Student: The target is DNA-directed RNA polymerase subunit Rpo5, from a Candidatus Aenigmatarchaeota archaeon.

Target sequence: MPKAKEKDEEKKQVDIFGSGLVPKHEIMSGDEKASLLEILNISHRQLPRIKEDDPVVKVLGAKKGDVLRITRRSPIGTDSYYYRVVV

Starting nanobody, numbered sequentially: QVQLVESGGGLVQSGDSLRLSCTASGRKIDFMDMGWYRQAPGKRRELVADITSPGSTNYADSVKGRFTISRDNTKDTVYLQMNSLKPEDTAVYYCNANNHVLEENYWGKGTQVTVSS

Computed backbone of the complex, before any changes:
């Protein structure tokens, strides 16, 4: 993959997610991440992991330590949230 | 460890209403998908209603328009309002919690609902 600028990564991210083959991934803000960990009373090490070299992580520009929120839509159209920490 | 305790079941007549509650202990439910399932004697356990952490709801066709699922995260409680009950709603009702943060799934012990004609 070429080293595109941030604006190109945003456009590519939309194209990938628009295919319907990859669930939506979003980088949680520092405040959102802290709230997740605090409300659940856990450390980031208790989160499921996604590798830094994962194509979705690269497209998002996510770094080690970032927490991704993944929106999966069921066949009947309901949304659920899943979480991964970049390692 | 999460424990789920259901309450509000009982014996009622056709056409009556009941409200089931499921209270979680051990962990906040804010990031969990919560659901109600039921199992009648000799039948498979089936989904009745669920509500995801972002608030999406889903209902079995047999209960649409009669049952409403809701959640109160401040009380760590999920509810099932059951209106216009029918004898075929008779079952043990189970609470389910799916913790997608920790990839864990929990079940309550169930509460009996019996609807007489």
């Amino acid at each position: 993959m070429p080293k595109a600028k941030e604006k190109d990564e945003e456009k590519k991210q939309v194209d990938i997610f628009g295919s319907g083959l990859v669930p939506k991934h979003e980088i949680m803000s520092g405040d959102e991440k802290a709230s997740l960990l605090e409300i659940l009373n856990i450390s980031h090490r208790q989160l499921p992991r996604i590798k830094e070299d994962d194509p979705v992580v690269k497209v998002l520009g996510a770094k080690k330590g970032d927490v991704l929120r993944i929106t999966r839509r069921s066949p009947i159209g309901t949304d659920s949230y899943y979480y991964r920490v970049v390692v | 460890q999460v424990q789920l305790v259901e309450s509000g079941g009982g014996l009622v007549q056709s056409g009556d209403s009941l409200r089931l509650s499921c209270t979680a202990s051990g962990r906040k439910i804010d990031f969990m998908d919560m659901g109600w399932y039921r199992q009648a004697p000799g039948k498979r356990r089936e989904l009745v209603a669920d509500i995801t952490s972002p608030g999406s709801t889903n209902y079995a066709d047999s209960v649409k328009g009669r049952f409403t699922i809701s959640r109160d995260n401040t009380k760590d409680t999920v509810y099932l309002q059951m209106n216009s009950l029918k004898p075929e709603d008779t079952a043990v009702y189970y609470c389910n919690a799916n913790n997608h943060v920790l990839e864990e799934n929990y079940w309550g012990k169930g509460t009996q609902v019996t609807v007489s004609s």

Tutor: All the structures and changes in binding discussed here are computed predictions, with no measurement behind them.

Student: The first variant combines S56->N in CDR2 with H100->S in CDR3. How does it do?

Tutor: It scores below the starting design, which remains our baseline. Like the serine, N56 touches the target's T78 and hydrogen-bonds to the backbone of D79. S100 still meets the target's Y82 and adds a hydrogen bond to the backbone of Y81. These contacts don't explain the drop, and neither mutation can be blamed individually.

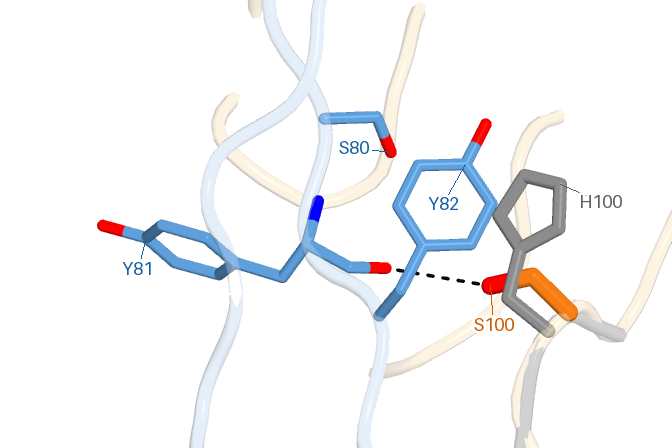
H100->S beside the target's S80, Y81 and Y82, with the old side chain gray, the new one orange and target residues blue. These views use one predicted model apiece and draw its polar contacts as dashes; some don't hold up in repeat predictions, and the text doesn't count them.

Student: What about F31->L in CDR1 with P54->L in CDR2?

Tutor: Predicted affinity is far lower, and the nanobody can't be placed reliably on the target. In the baseline, F31 nestles among the target's L36, I39, L40 and Y83, a hydrophobic patch suited to an aromatic ring. P54 lies against the target's strand at D79, S80 and Y81. Leucine is smaller than the first and more flexible than the second, so either site could be suffering.

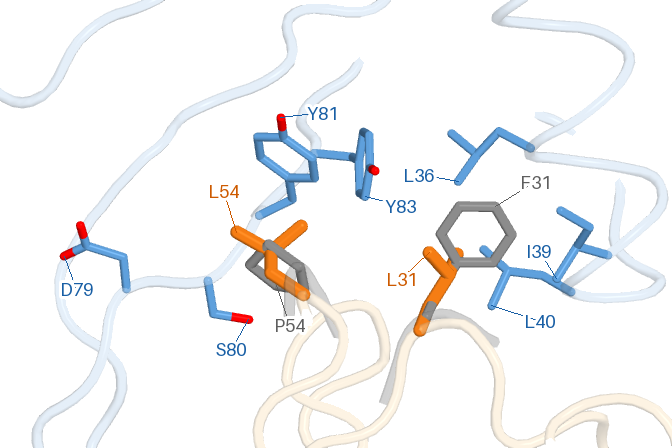
F31->L and P54->L with the target's L36, I39, L40, Y83 and D79 to Y81.

Student: And D33->N, in CDR1?

Tutor: Computed binding goes down sharply, with no dependable model of the complex. D33 hydrogen-bonds to the target's S80. Asparagine is almost the same size, but a charged carboxylate is a stronger hydrogen-bond acceptor than a neutral amide, which may be what matters here.

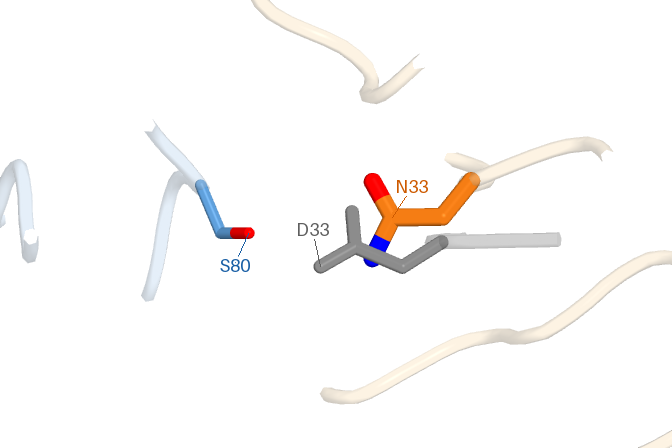
D33->N next to the target's S80.

Student: How does F31->R fare?

Tutor: It ranks far worse, and the binding arrangement becomes uncertain. Arginine puts a charge where the ring meets the target's L36, I39, L40 and Y83. Burying that charge among mostly nonpolar side chains is probably costly.

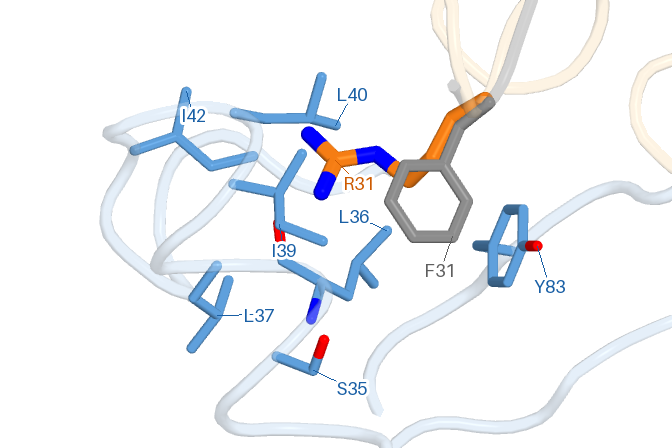
F31->R laid onto the baseline pose, near the target's L36, I39, L40 and Y83.

Student: What happens with S56->A?

Tutor: That is a poorer predicted binder. Serine touches the target's T78 and hydrogen-bonds to the D79 backbone, whereas alanine holds no consistent contact. The binder's P54 also loses touch with the target's S80. I infer that the hydroxyl helps hold CDR2 against this strand.

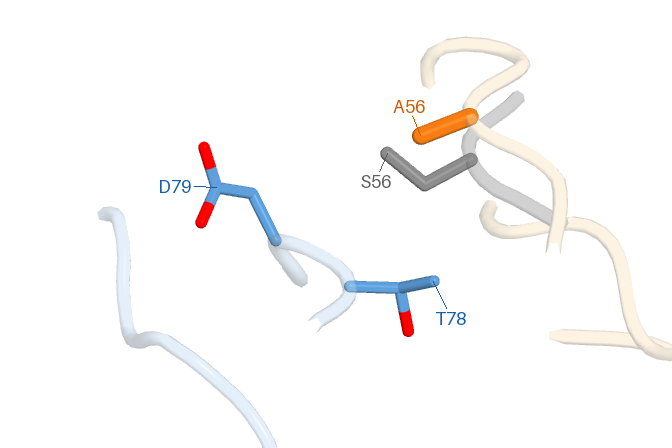
S56->A beside the target's T78 and D79.

Student: Suppose we pair F31->I with S53->V in CDR2.

Tutor: The pair scores far below the baseline and yields no trustworthy complex. Isoleucine is hydrophobic, but lacks the flat face F31 offers the target's helix and Y83. Valine adds branched bulk where S53 only grazes the target's Y81. The effects can't be separated, though losing the ring fits the other results at position 31.

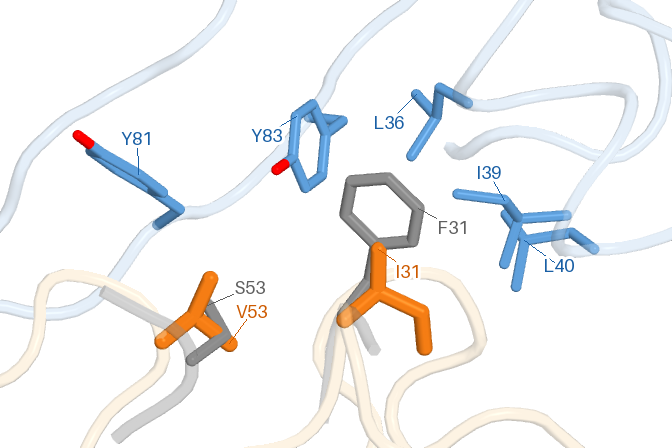
F31->I and S53->V with the target's L36, I39, L40, Y81 and Y83.

Student: And P54->F with N58->Q, both in CDR2?

Tutor: This variant is a much poorer predicted binder, with no clear placement. Phenylalanine may be too large where proline sits close to the target's D79 to Y81. Glutamine lengthens the side chain that meets the target's I76. Either could contribute.

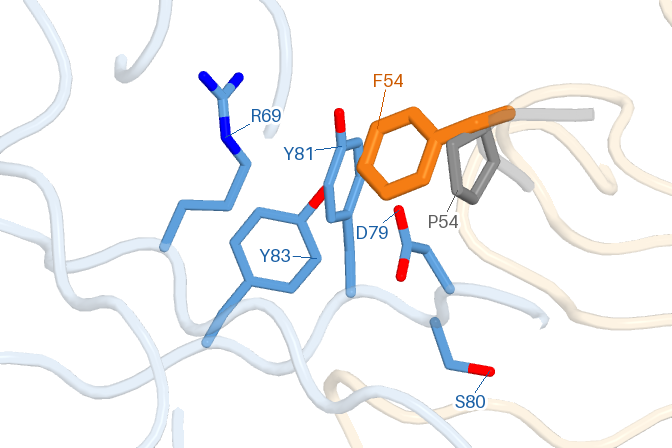
P54->F laid onto the baseline pose, near the target's R69, D79, S80, Y81 and Y83.

Student: What does P54->N do alone?

Tutor: Predicted affinity is much lower, and the model settles on no convincing complex. This time the loss belongs to position 54. Proline both touches the target's D79 to Y81 and restricts its own backbone, so its compact, rigid ring may shape CDR2 in a way the replacements can't.

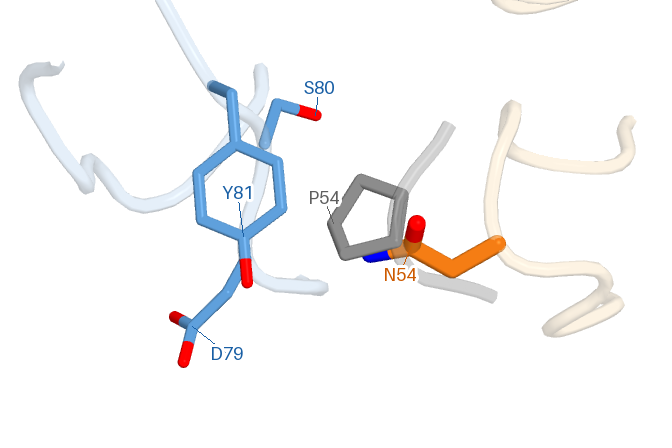
P54->N against the target's D79, S80 and Y81.

Student: How about V101->P, in CDR3?

Tutor: Computed binding goes up, making this the new baseline. Proline keeps valine's contacts with the target's L40 and Y83 and also reaches L36, although the binder's R27 no longer rests against L40. Fuller coverage of the hydrophobic patch, or a stiffer CDR3, could account for the gain.

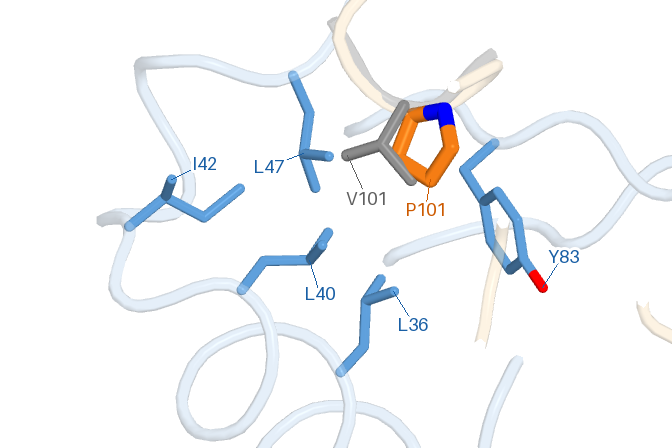
V101->P among the target's L36, L40, I42, L47 and Y83.

Student: From there, what about P101->F?

Tutor: It ranks far worse, and its position on the target is unresolved. Proline fits against the target's L36, L40 and Y83. A large aromatic group seems hard to accommodate in this particular design, but without a reliable structure the cause is unclear.

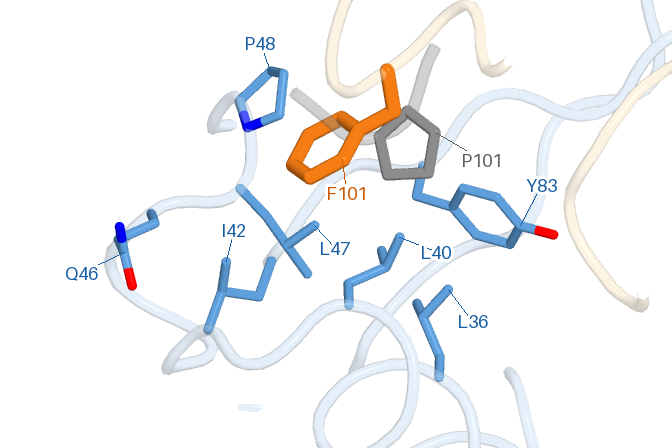
P101->F with the target's L36, L40, I42, Q46, L47, P48 and Y83.

Student: And S53->A, keeping P101?

Tutor: Predicted affinity is lower. Serine only brushes the target's Y81, and alanine makes no lasting contact. So light a touch hardly explains the result; perhaps the hydroxyl supports the loop's shape.

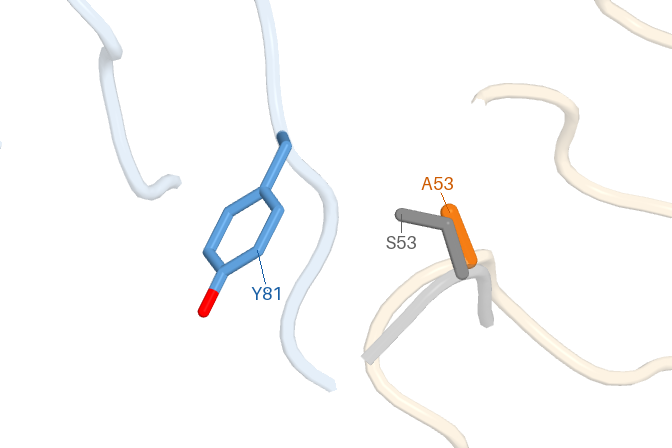
S53->A near the target's Y81.

Student: What comes of N58->Y together with P101->F?

Tutor: This variant scores above the baseline and replaces it. By this stage N58 only skims the target's I76 and T78, while Y58 lies properly against I76. F101 gives up proline's contact with the target's L36, keeps L40 and Y83, and adds L47, P48 and Y82. The binder's S56 gains a packing contact with the target's D79, while its L102 and E103 lose the target's Q46 and P48, respectively.

The same P101->F is heavily penalized without Y58, so the tyrosine makes the difference between those two variants. It may anchor CDR2 well enough for F101 to settle in.

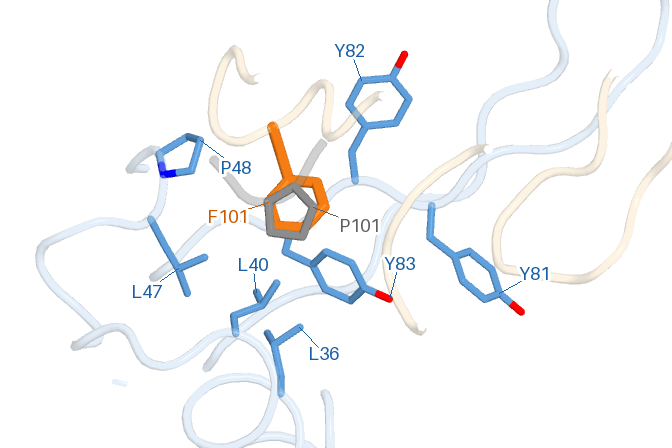
P101->F among the target's L36, L40, L47, P48 and Y81 to Y83.

Student: With Y58 and F101 in place, how does S56->T do?

Tutor: It ranks about level, so S56 stays. Threonine preserves the contacts with the target's T78 and D79, including the backbone hydrogen bond, and the binder's T52 picks up T78. That fits the idea that the hydroxyl matters, with the extra methyl simply tolerated.

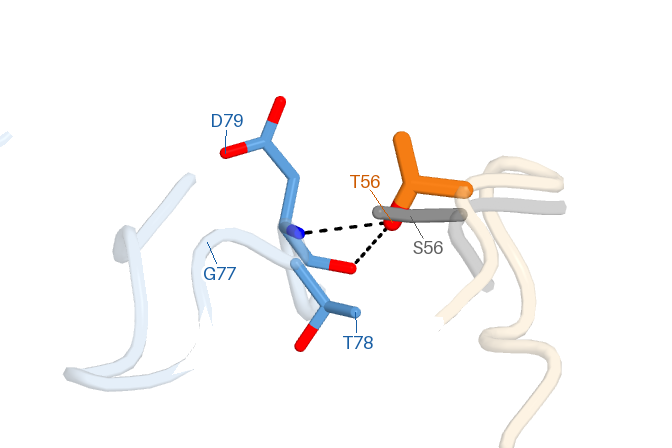
S56->T beside the target's G77, T78 and D79.

Student: What about F31->L with D33->R?

Tutor: Computed binding goes down steeply, leaving no credible docked structure. The variant removes the ring from the target's hydrophobic patch and replaces the acceptor facing the target's S80 with a long, positive side chain. Both positions are sensitive to single mutations, so either could be responsible.

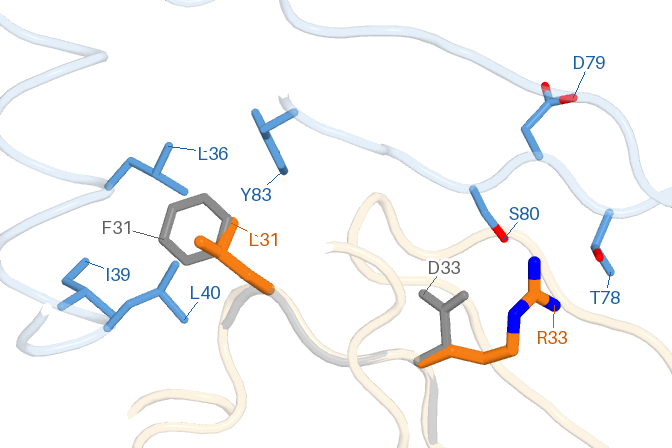
F31->L and D33->R laid onto the baseline pose, near the target's L36, I39, L40, Y83 and T78 to S80.

Student: And Y58->M?

Tutor: It scores far below the baseline, and the complex is no longer predicted with confidence. Methionine is nonpolar, but its flexible chain probably can't cover the target's I76 as a broad ring does. Both variants carrying F101 without Y58 fall heavily, which supports an anchoring role for the tyrosine.

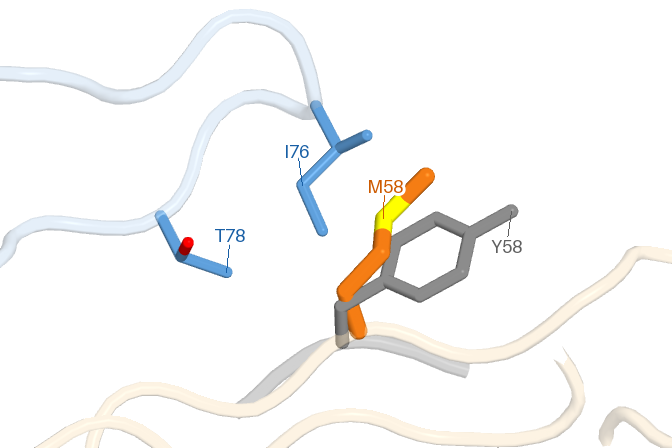
Y58->M next to the target's I76 and T78.

Student: How does F101->V compare?

Tutor: Predicted affinity is essentially unchanged, and the baseline keeps F101. Valine gives up the target's L47, P48 and Y82 but touches L36, L40 and Y83, and the binder's R27 regains a hydrogen bond to the L40 backbone. Phenylalanine's wider reach brings no evident advantage, which again points to Y58 as the likely source of the earlier gain.

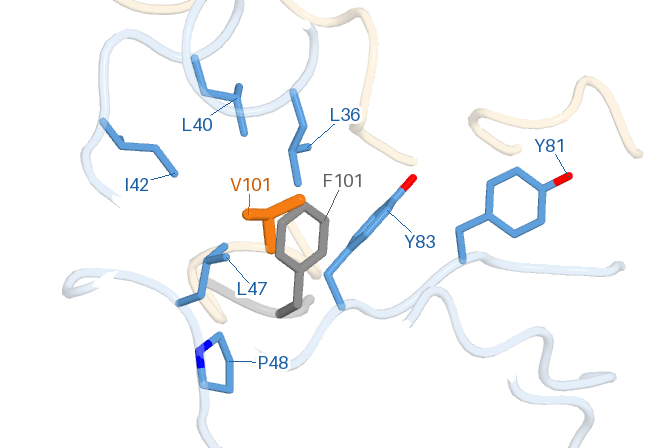
F101->V among the target's L36, L40, I42, L47, P48, Y81 and Y83.

Student: What does N99->L do in CDR3?

Tutor: It is a better predicted binder and becomes the baseline. Asparagine scarcely reaches the target's L40, whereas leucine sits against it, and the binder's R27 recovers its hydrogen bond to that residue's backbone. A nonpolar side chain plausibly suits this hydrophobic surface better than an amide.

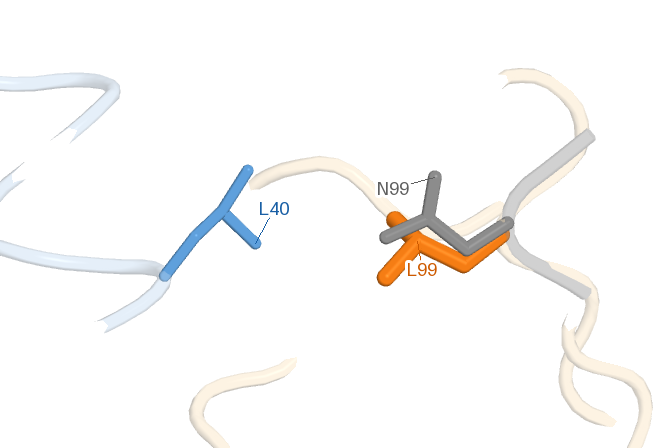
N99->L beside the target's L40.

Student: Which design comes out best overall?

Tutor: That last one, which differs from the start by N58->Y, N99->L and V101->F. It ranks far better than the starting design, and its interface is predicted with confidence.

Final sequence: QVQLVESGGGLVQSGDSLRLSCTASGRKIDFMDMGWYRQAPGKRRELVADITSPGSTYYADSVKGRFTISRDNTKDTVYLQMNSLKPEDTAVYYCNANLHFLEENYWGKGTQVTVSS

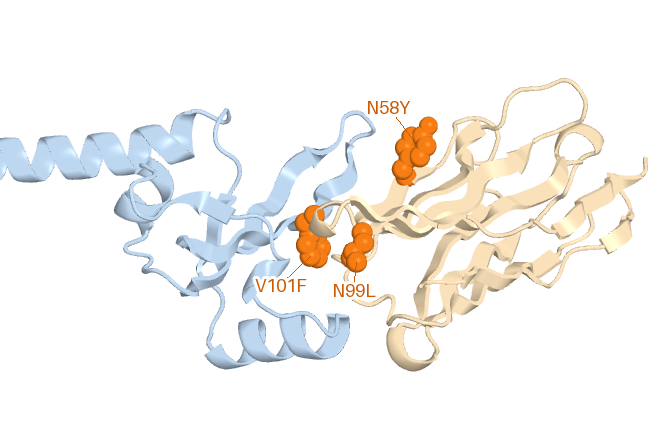
The whole final complex, with the target pale blue, the binder pale orange and the side chains that differ from the start as orange spheres.

Student: So what does this target want from a binder?

Tutor: The predictions favor nonpolar cover for the target's L36, I39, L40 and Y83. That means phenylalanine at binder position 31, leucine at 99 and a nonpolar residue at 101. Valine and phenylalanine do equally well at 101 alongside Y58, and proline beats valine alongside N58.

Along the target's I76 to Y81, they favor tyrosine at binder position 58, proline at 54, serine at 53, serine or threonine at 56 to hydrogen-bond to the D79 backbone, and aspartate at 33 to do the same with S80.

They argue against a charge at 31, neutralizing D33, replacing P54, stripping the hydroxyl from 53 or 56, and using F101 without Y58. Aliphatic residues at 31 also look unpromising, though they appear only in paired mutations.